User: What chemical problem does this site pose for a nanobody? The target is a DUF3343 domain-containing protein from Tissierellia.

Target sequence: MNKYIVFHSTSLVFKSEKIIKDRNIDYKIIPTPKIYDQVYCGVCICIDEGNYNRVKKLLNDNYIEHYTG

Starting nanobody: QVQLQESGGGLVQAGGSLRLSCAASGRTSGIYTMGWFRQAPGKEREFVAAVDLRTGSTYNADSVKGRFTISRDNAKNTVSLQMNSLKPEDTAVYYCAALVYNERTGEFRIYWGQGTQVTVSS

Computed backbone of the complex, before any changes:
Amino acid sequence: MNKYIVFHSTSLVFKSEKIIKDRNIDYKIIPTPKIYDQVYCGVCICIDEGNYNRVKKLLNDNYIEHYTG
Amino acid sequence: QVQLQESGGGLVQAGGSLRLSCAASGRTSGIYTMGWFRQAPGKEREFVAAVDLRTGSTYNADSVKGRFTISRDNAKNTVSLQMNSLKPEDTAVYYCAALVYNERTGEFRIYWGQGTQVTVSS
């Protein structure tokens, strides 16, 4: 079910959350699991698997740097 | 629950300055980041600036770089936005936002203020 989008900074979490929420896509904001040590912000967005590709496309279209694991 | 109260909005001539403040109250111990968004009439709400309260790192939108400075005021869960060299395009309702961790659920939530109007006249 859960897919994670991680960011370098919490400002990118703010920007991403707004885009996702505006599209009425369900999400959670959670601490980044320790297994994902590629990104240093420590806060990530959790998306249902069925919305994952849609969200990645939205973030790319809005030039929001992010990482997936 | 976290409540955010903005202040400092108003009318200013182009080229002028304003300082916005946002005070957080309630369960403030979990606040990770505070920042500002703005919404001009007929436009989507857009990111302006944020400060990570754990590290002190700040982030500005490109449209305000060099003109706006976000800072944390010590000891009070208050952030300020110093807005210099104001342009008519900066006219908007400015909203404070906070990213807050809830230790009971293990999740973050974003809280919003009610907004403060900034109007920059020619």
């Amino acid at each position: 079910m859960n897919k994670y989008i991680v960011f370098h900074s919490t400002s990118l979490v703010f920007k991403s959350e707004k885009i996702i929420k505006d599209r009425n896509i369900d999400y959670k904001i959670i601490p980044t699991p320790k297994i994902y040590d590629q990104v240093y912000c420590g806060v990530c967005i959790c998306i249902d698997e069925g919305n994952y590709n849609r969200v990645k496309k939205l973030l790319n279209d809005n030039y929001i740097e992010h990482y997936t694991g | 629950q976290v409540q955010l109260q903005e202040s400092g909005g108003g009318l200013v001539q182009a080229g002028g300055s304003l300082r916005l403040s946002c005070a957080a109250s309630g369960r403030t111990s979990g606040i990770y980041t505070m920042g500002w968004f703005r919404q001009a009439p007929g436009k989507e709400r857009e990111f302006v600036a944020a400060v990570d309260l754990r590290t002190g790192s700040t982030y500005n939108a490109d449209s305000v770089k060099g003109r706006f400075t976000i800072s944390r005021d010590n000891a009070k869960n208050t952030v300020s936005l110093q807005m210099n060299s104001l342009k008519p395009e900066d006219t908007a309702v400015y909203y404070c936002a906070a990213l807050v961790y809830n230790e009971r659920t293990g999740e973050f939530r974003i809280y919003w203020g009610q907004g403060t109007q900034v109007t920059v006249s020619s």

Reply: The binder has to cover greasy side chains while accommodating polar ones right beside them. A target helix presents F14 among T10, S11 and the charged K15, E17 and K18. Nearby strands add the nonpolar I29, I30, P31 and V43, bordered by K28. All structures and binding effects here are computed predictions, not laboratory measurements. Numbering is sequential along each chain, not an antibody scheme.

User: With the starting design as the reference, what does E107→D in the binder's CDR3 do?

Reply: It is predicted to diminish binding. E107 lies against target K28 and forms a salt bridge with it. Aspartate keeps the charge but is one carbon shorter, apparently too short to reach, and only brushes target I29 and I30. Binder R54 also loses its hydrogen bond to the target's C41 backbone.

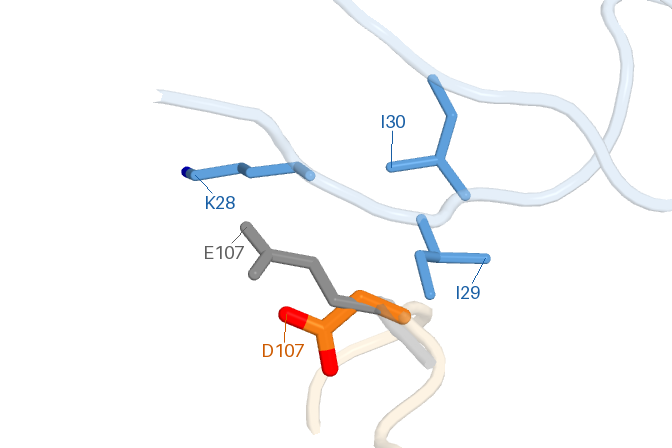
E107→D beside target K28, I29 and I30, with the old side chain gray, the new one orange and target residues blue. Here and below, any dashes link polar atoms that lie close in one sampled model; a bond that most other predictions lack is treated as absent in the text.

User: And Y101→F, also in CDR3?

Reply: It is predicted to be tolerated, with no real change. Either ring rests on target P31, so the hydroxyl seems to add little. The reference keeps tyrosine.

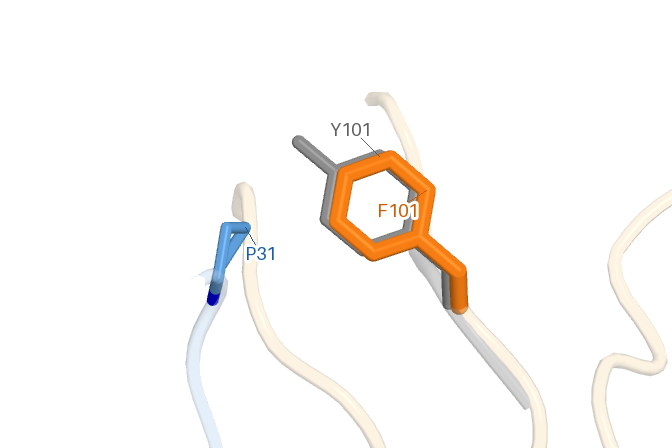
Y101→F next to target P31.

User: What about L99→F in the same loop?

Reply: This variant is far less likely to bind, by the model. L99 nestles among target T10, F14 and I29, whereas phenylalanine yields no reliable complex. The larger, rigid ring probably does not fit that space.

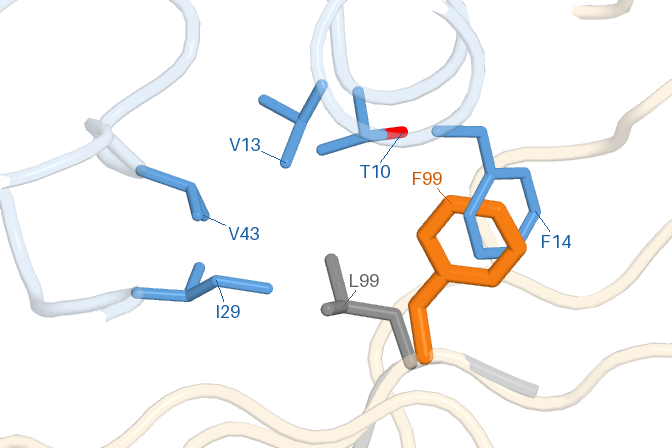
L99→F overlaid on the reference pose, with target T10, V13, F14, I29 and V43.

User: How does I110→N in CDR3 fare?

Reply: It is expected to reduce affinity sharply. I110 spans helix and strand, touching target F14, E17 and I29. With asparagine the model cannot settle on a binding arrangement, plausibly because a polar amide is a poor cover for this largely greasy patch.

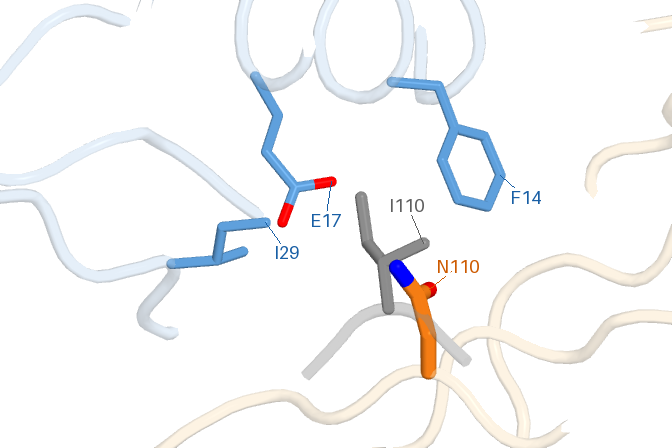
I110→N near target F14, E17 and I29.

User: What happens with A98→L, near the start of CDR3?

Reply: It is predicted to be severely damaging. A98 only grazes target F14, and the leucine variant has no dependable placement. A light contact need not mean spare room: leucine may crowd F14 or the binder's own loop.

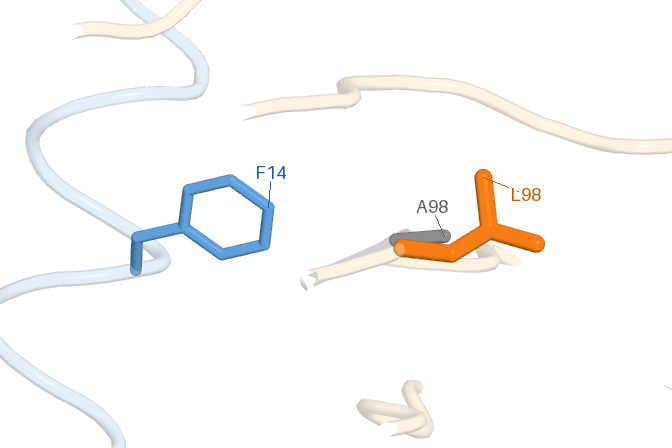
A98→L overlaid on the reference pose, with target F14.

User: And Y59→L in CDR2?

Reply: Predicted binding is essentially unchanged, so the reference stays. Y59 leans on target S9 and S11, while leucine touches only S11. The bond from binder R54 to target C41 also disappears, suggesting that neither it nor the ring is essential.

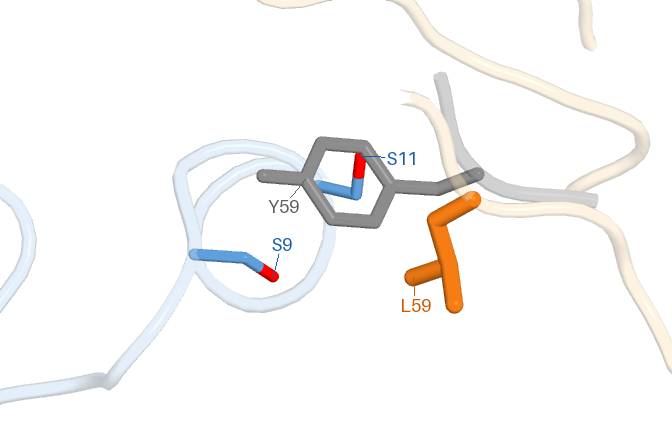
Y59→L beside target S9 and S11.

User: What does T33→W in CDR1 do?

Reply: It is predicted to diminish binding drastically. T33 hydrogen-bonds to target T10 and sits against both T10 and F14. Tryptophan removes the hydroxyl and adds bulk that probably cannot fit, and no credible complex emerges.

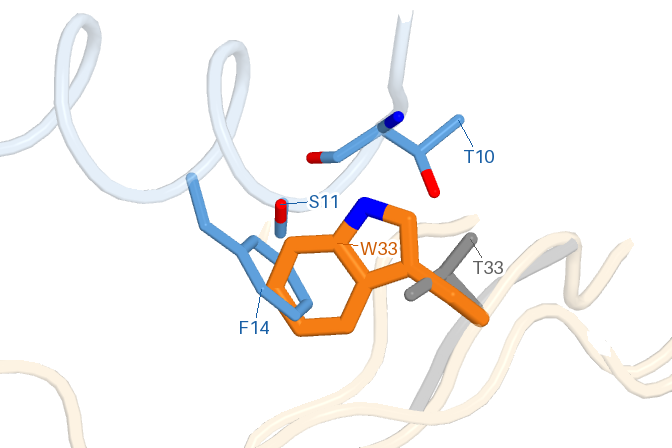
T33→W overlaid on the reference pose, with target T10, S11 and F14.

User: What about T33→V + R54→S, in CDR1 and CDR2?

Reply: The pair is expected to reduce affinity. V33 still touches target T10 but gives up the hydrogen bond and the F14 contact. S54 has no lasting contact to replace arginine's bond to target C41. Elsewhere, binder F47 loses target K15 and binder A50 loses F14. The two replacements' shares cannot be separated here.

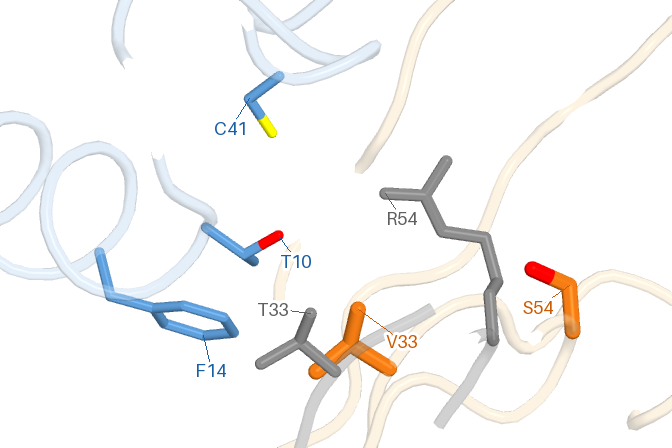
T33→V + R54→S with target T10, F14 and C41.

User: How does A50→S + Y59→G in CDR2 compare?

Reply: This variant is more likely to bind, by the model, and becomes the reference. S50 keeps alanine's contact with target F14 and adds a hydrogen bond to target S11. G59 gives up tyrosine's packing on S9 and S11, only skimming S11, while binder F47 now reaches F14. A new polar partner and less bulk may let the helix settle better, though neither replacement can be credited alone.

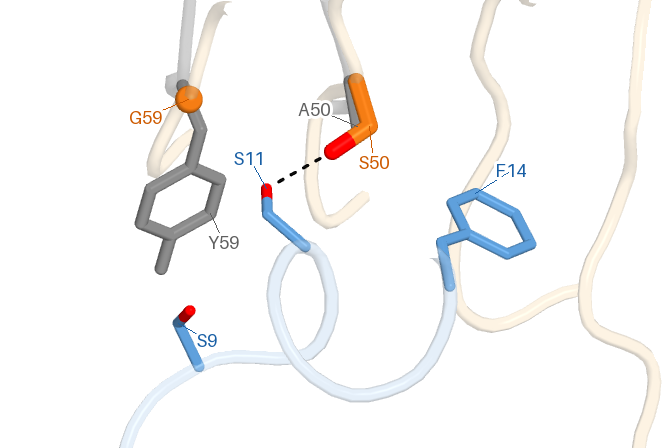
A50→S + Y59→G with target S9, S11 and F14.

User: What does E107→D do in this background?

Reply: It is again predicted to be damaging. The salt bridge and packing with target K28 give way to faint contacts with I29 and I30. This time binder R54 keeps its bond, which points to glutamate's reach as the cause.

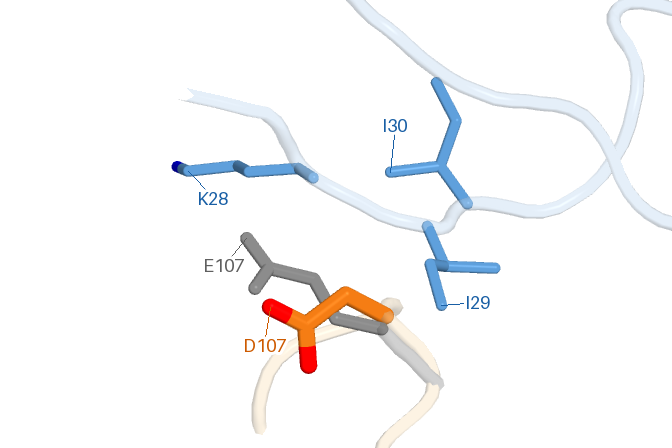
E107→D beside target K28, I29 and I30.

User: And G35→I + L99→I, in CDR1 and CDR3?

Reply: Together they are expected to reduce affinity greatly, leaving no trustworthy pose. G35 lies just within reach of target F14, and L99 now contacts T10, F14, I29 and V43. Isoleucine could fill space F14 needs at 35, or branch in the wrong place at 99. Either or both may be responsible.

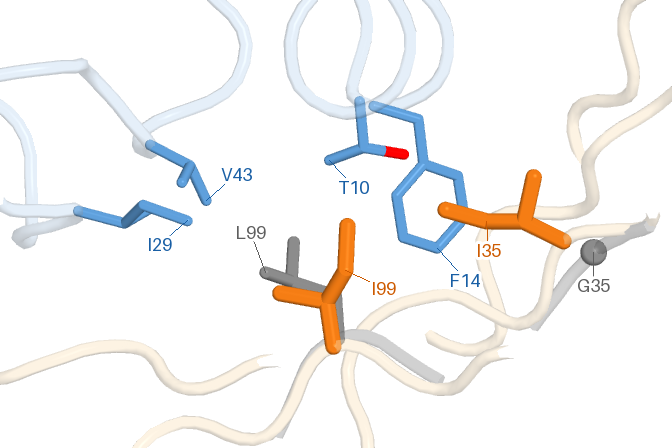
G35→I + L99→I overlaid on the reference pose, with target T10, F14, I29 and V43.

User: What about G35→W + A98→I?

Reply: By the model, binding becomes much less likely, and the binder's position is uncertain. Both original residues are tiny and lightly touch target F14. Enlarging them probably obstructs the space for that ring, consistent with A98→L.

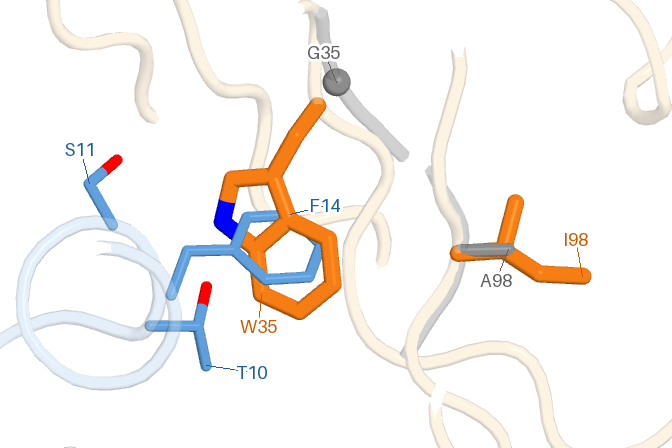
G35→W + A98→I overlaid on the reference pose, with target T10, S11 and F14.

User: How does G106→V in CDR3 fare?

Reply: It is predicted to boost binding and is carried into the reference. Glycine hardly meets target I30 and P31, whereas valine sits against P31. The gain probably comes from covering more of proline's nonpolar ring.

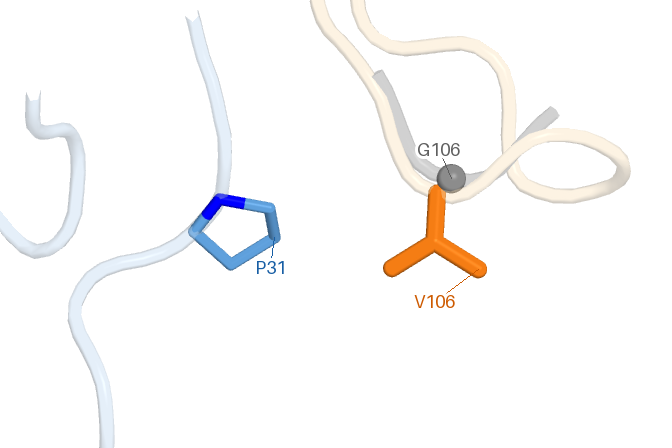
G106→V next to target P31.

User: And Y32→D + S50→E, in CDR1 and CDR2?

Reply: The pair is predicted to be tolerated, without a gain, so the reference stands. D32 drops tyrosine's contact with target V43. E50 loses the hydrogen bond to target S11 and only brushes T10, S11 and F14. Binder T33 also loses its bond to T10, and binder F37 its contact with K18. New packing of binder I110 on target V13 and binder W112 on F14 may compensate.

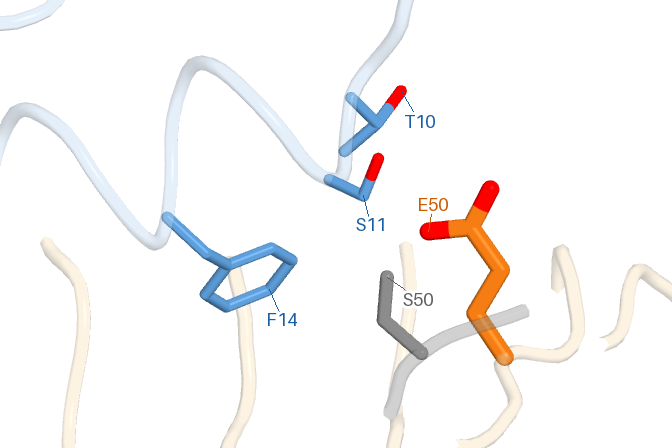
S50→E with target T10, S11 and F14.

User: What does T33→S do?

Reply: It is expected to enhance affinity, and this variant becomes the reference. Like threonine, serine hydrogen-bonds to target T10 and touches T10 and F14, so the contacts do not explain the gain. Shedding a methyl group may ease a tight fit.

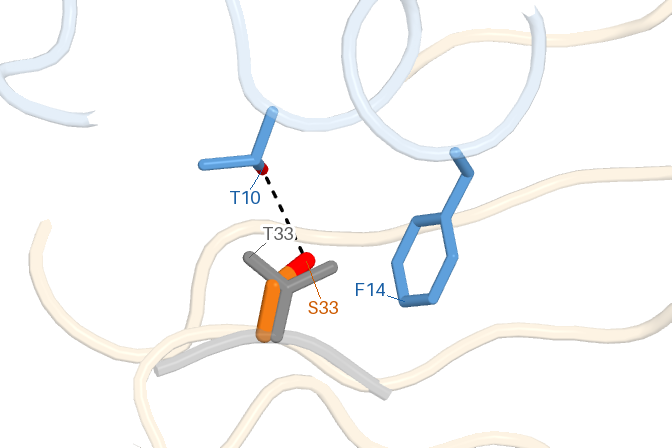
T33→S beside target T10 and F14.

User: What about R54→Y + L99→S?

Reply: This combination is predicted to be highly damaging, with no convincing complex. It removes the arginine that bonds to target C41 and the leucine that fills the space among T10, F14, I29 and V43. Losing that nonpolar filling is the likelier cause, although the pairing leaves this unproven.

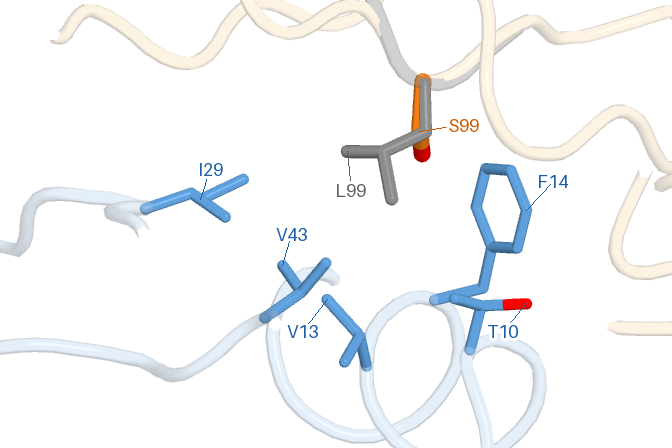
L99→S overlaid on the reference pose, with target T10, V13, F14, I29 and V43.

User: And S33→V?

Reply: The model makes this variant far less likely to bind. Valine still touches target T10 and F14 but cannot form serine's hydrogen bond. Binder S50 and the G59 backbone also lose hydrogen bonds to target S11, and binder E44 loses its salt bridge to K18. A branched side chain without a hydroxyl seems to unsettle contacts along the helix.

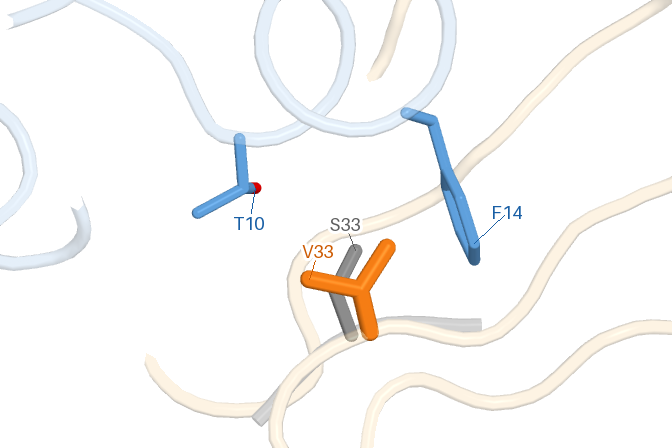
S33→V beside target T10 and F14.

User: Which design is best overall?

Reply: The one carrying T33→S + A50→S + Y59→G + G106→V. It is predicted to bind far better than the starting design, with a confidently modelled interface.

Final sequence: QVQLQESGGGLVQAGGSLRLSCAASGRTSGIYSMGWFRQAPGKEREFVASVDLRTGSTGNADSVKGRFTISRDNAKNTVSLQMNSLKPEDTAVYYCAALVYNERTVEFRIYWGQGTQVTVSS

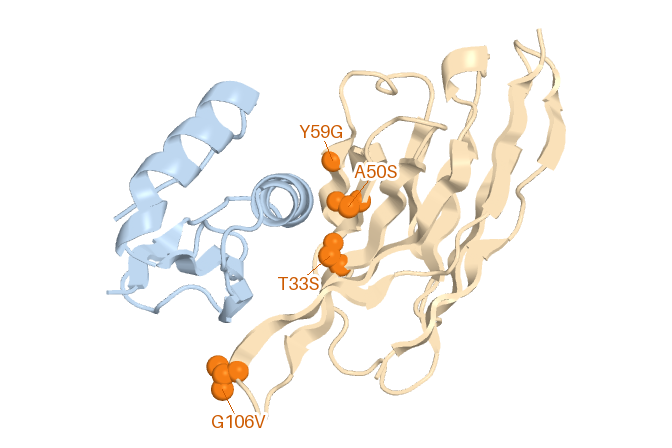
The final complex, with the target pale blue, the binder pale orange and side chains that differ from the start as orange spheres.

User: What does this target want from a binder?

Reply: The predictions favor a close nonpolar fit around target F14 and I29, supplied by binder L99 and I110, with small residues at 35 and 98 leaving room. Framework F37 and F47 also touch F14, and F108 lies along the target strand, bonding backbone to backbone with I29, though these three are not varied. Target P31 suits nonpolar cover from valine at 106 and an aromatic ring at 101.

At the polar edges, the model prefers serine at binder 33 facing target T10, serine at 50 together with glycine at 59 facing S11, and a full-length glutamate at 107 for K28. Binder 32, 50 and 59 appear to allow some variety.

The predictions argue against bulk at binder 33, 35, 98 or 99, valine at 33, aspartate at 107, and trading the nonpolar side chains at 99 or 110 for polar ones. The evidence on 35, and on a polar residue at 99, comes only from paired replacements.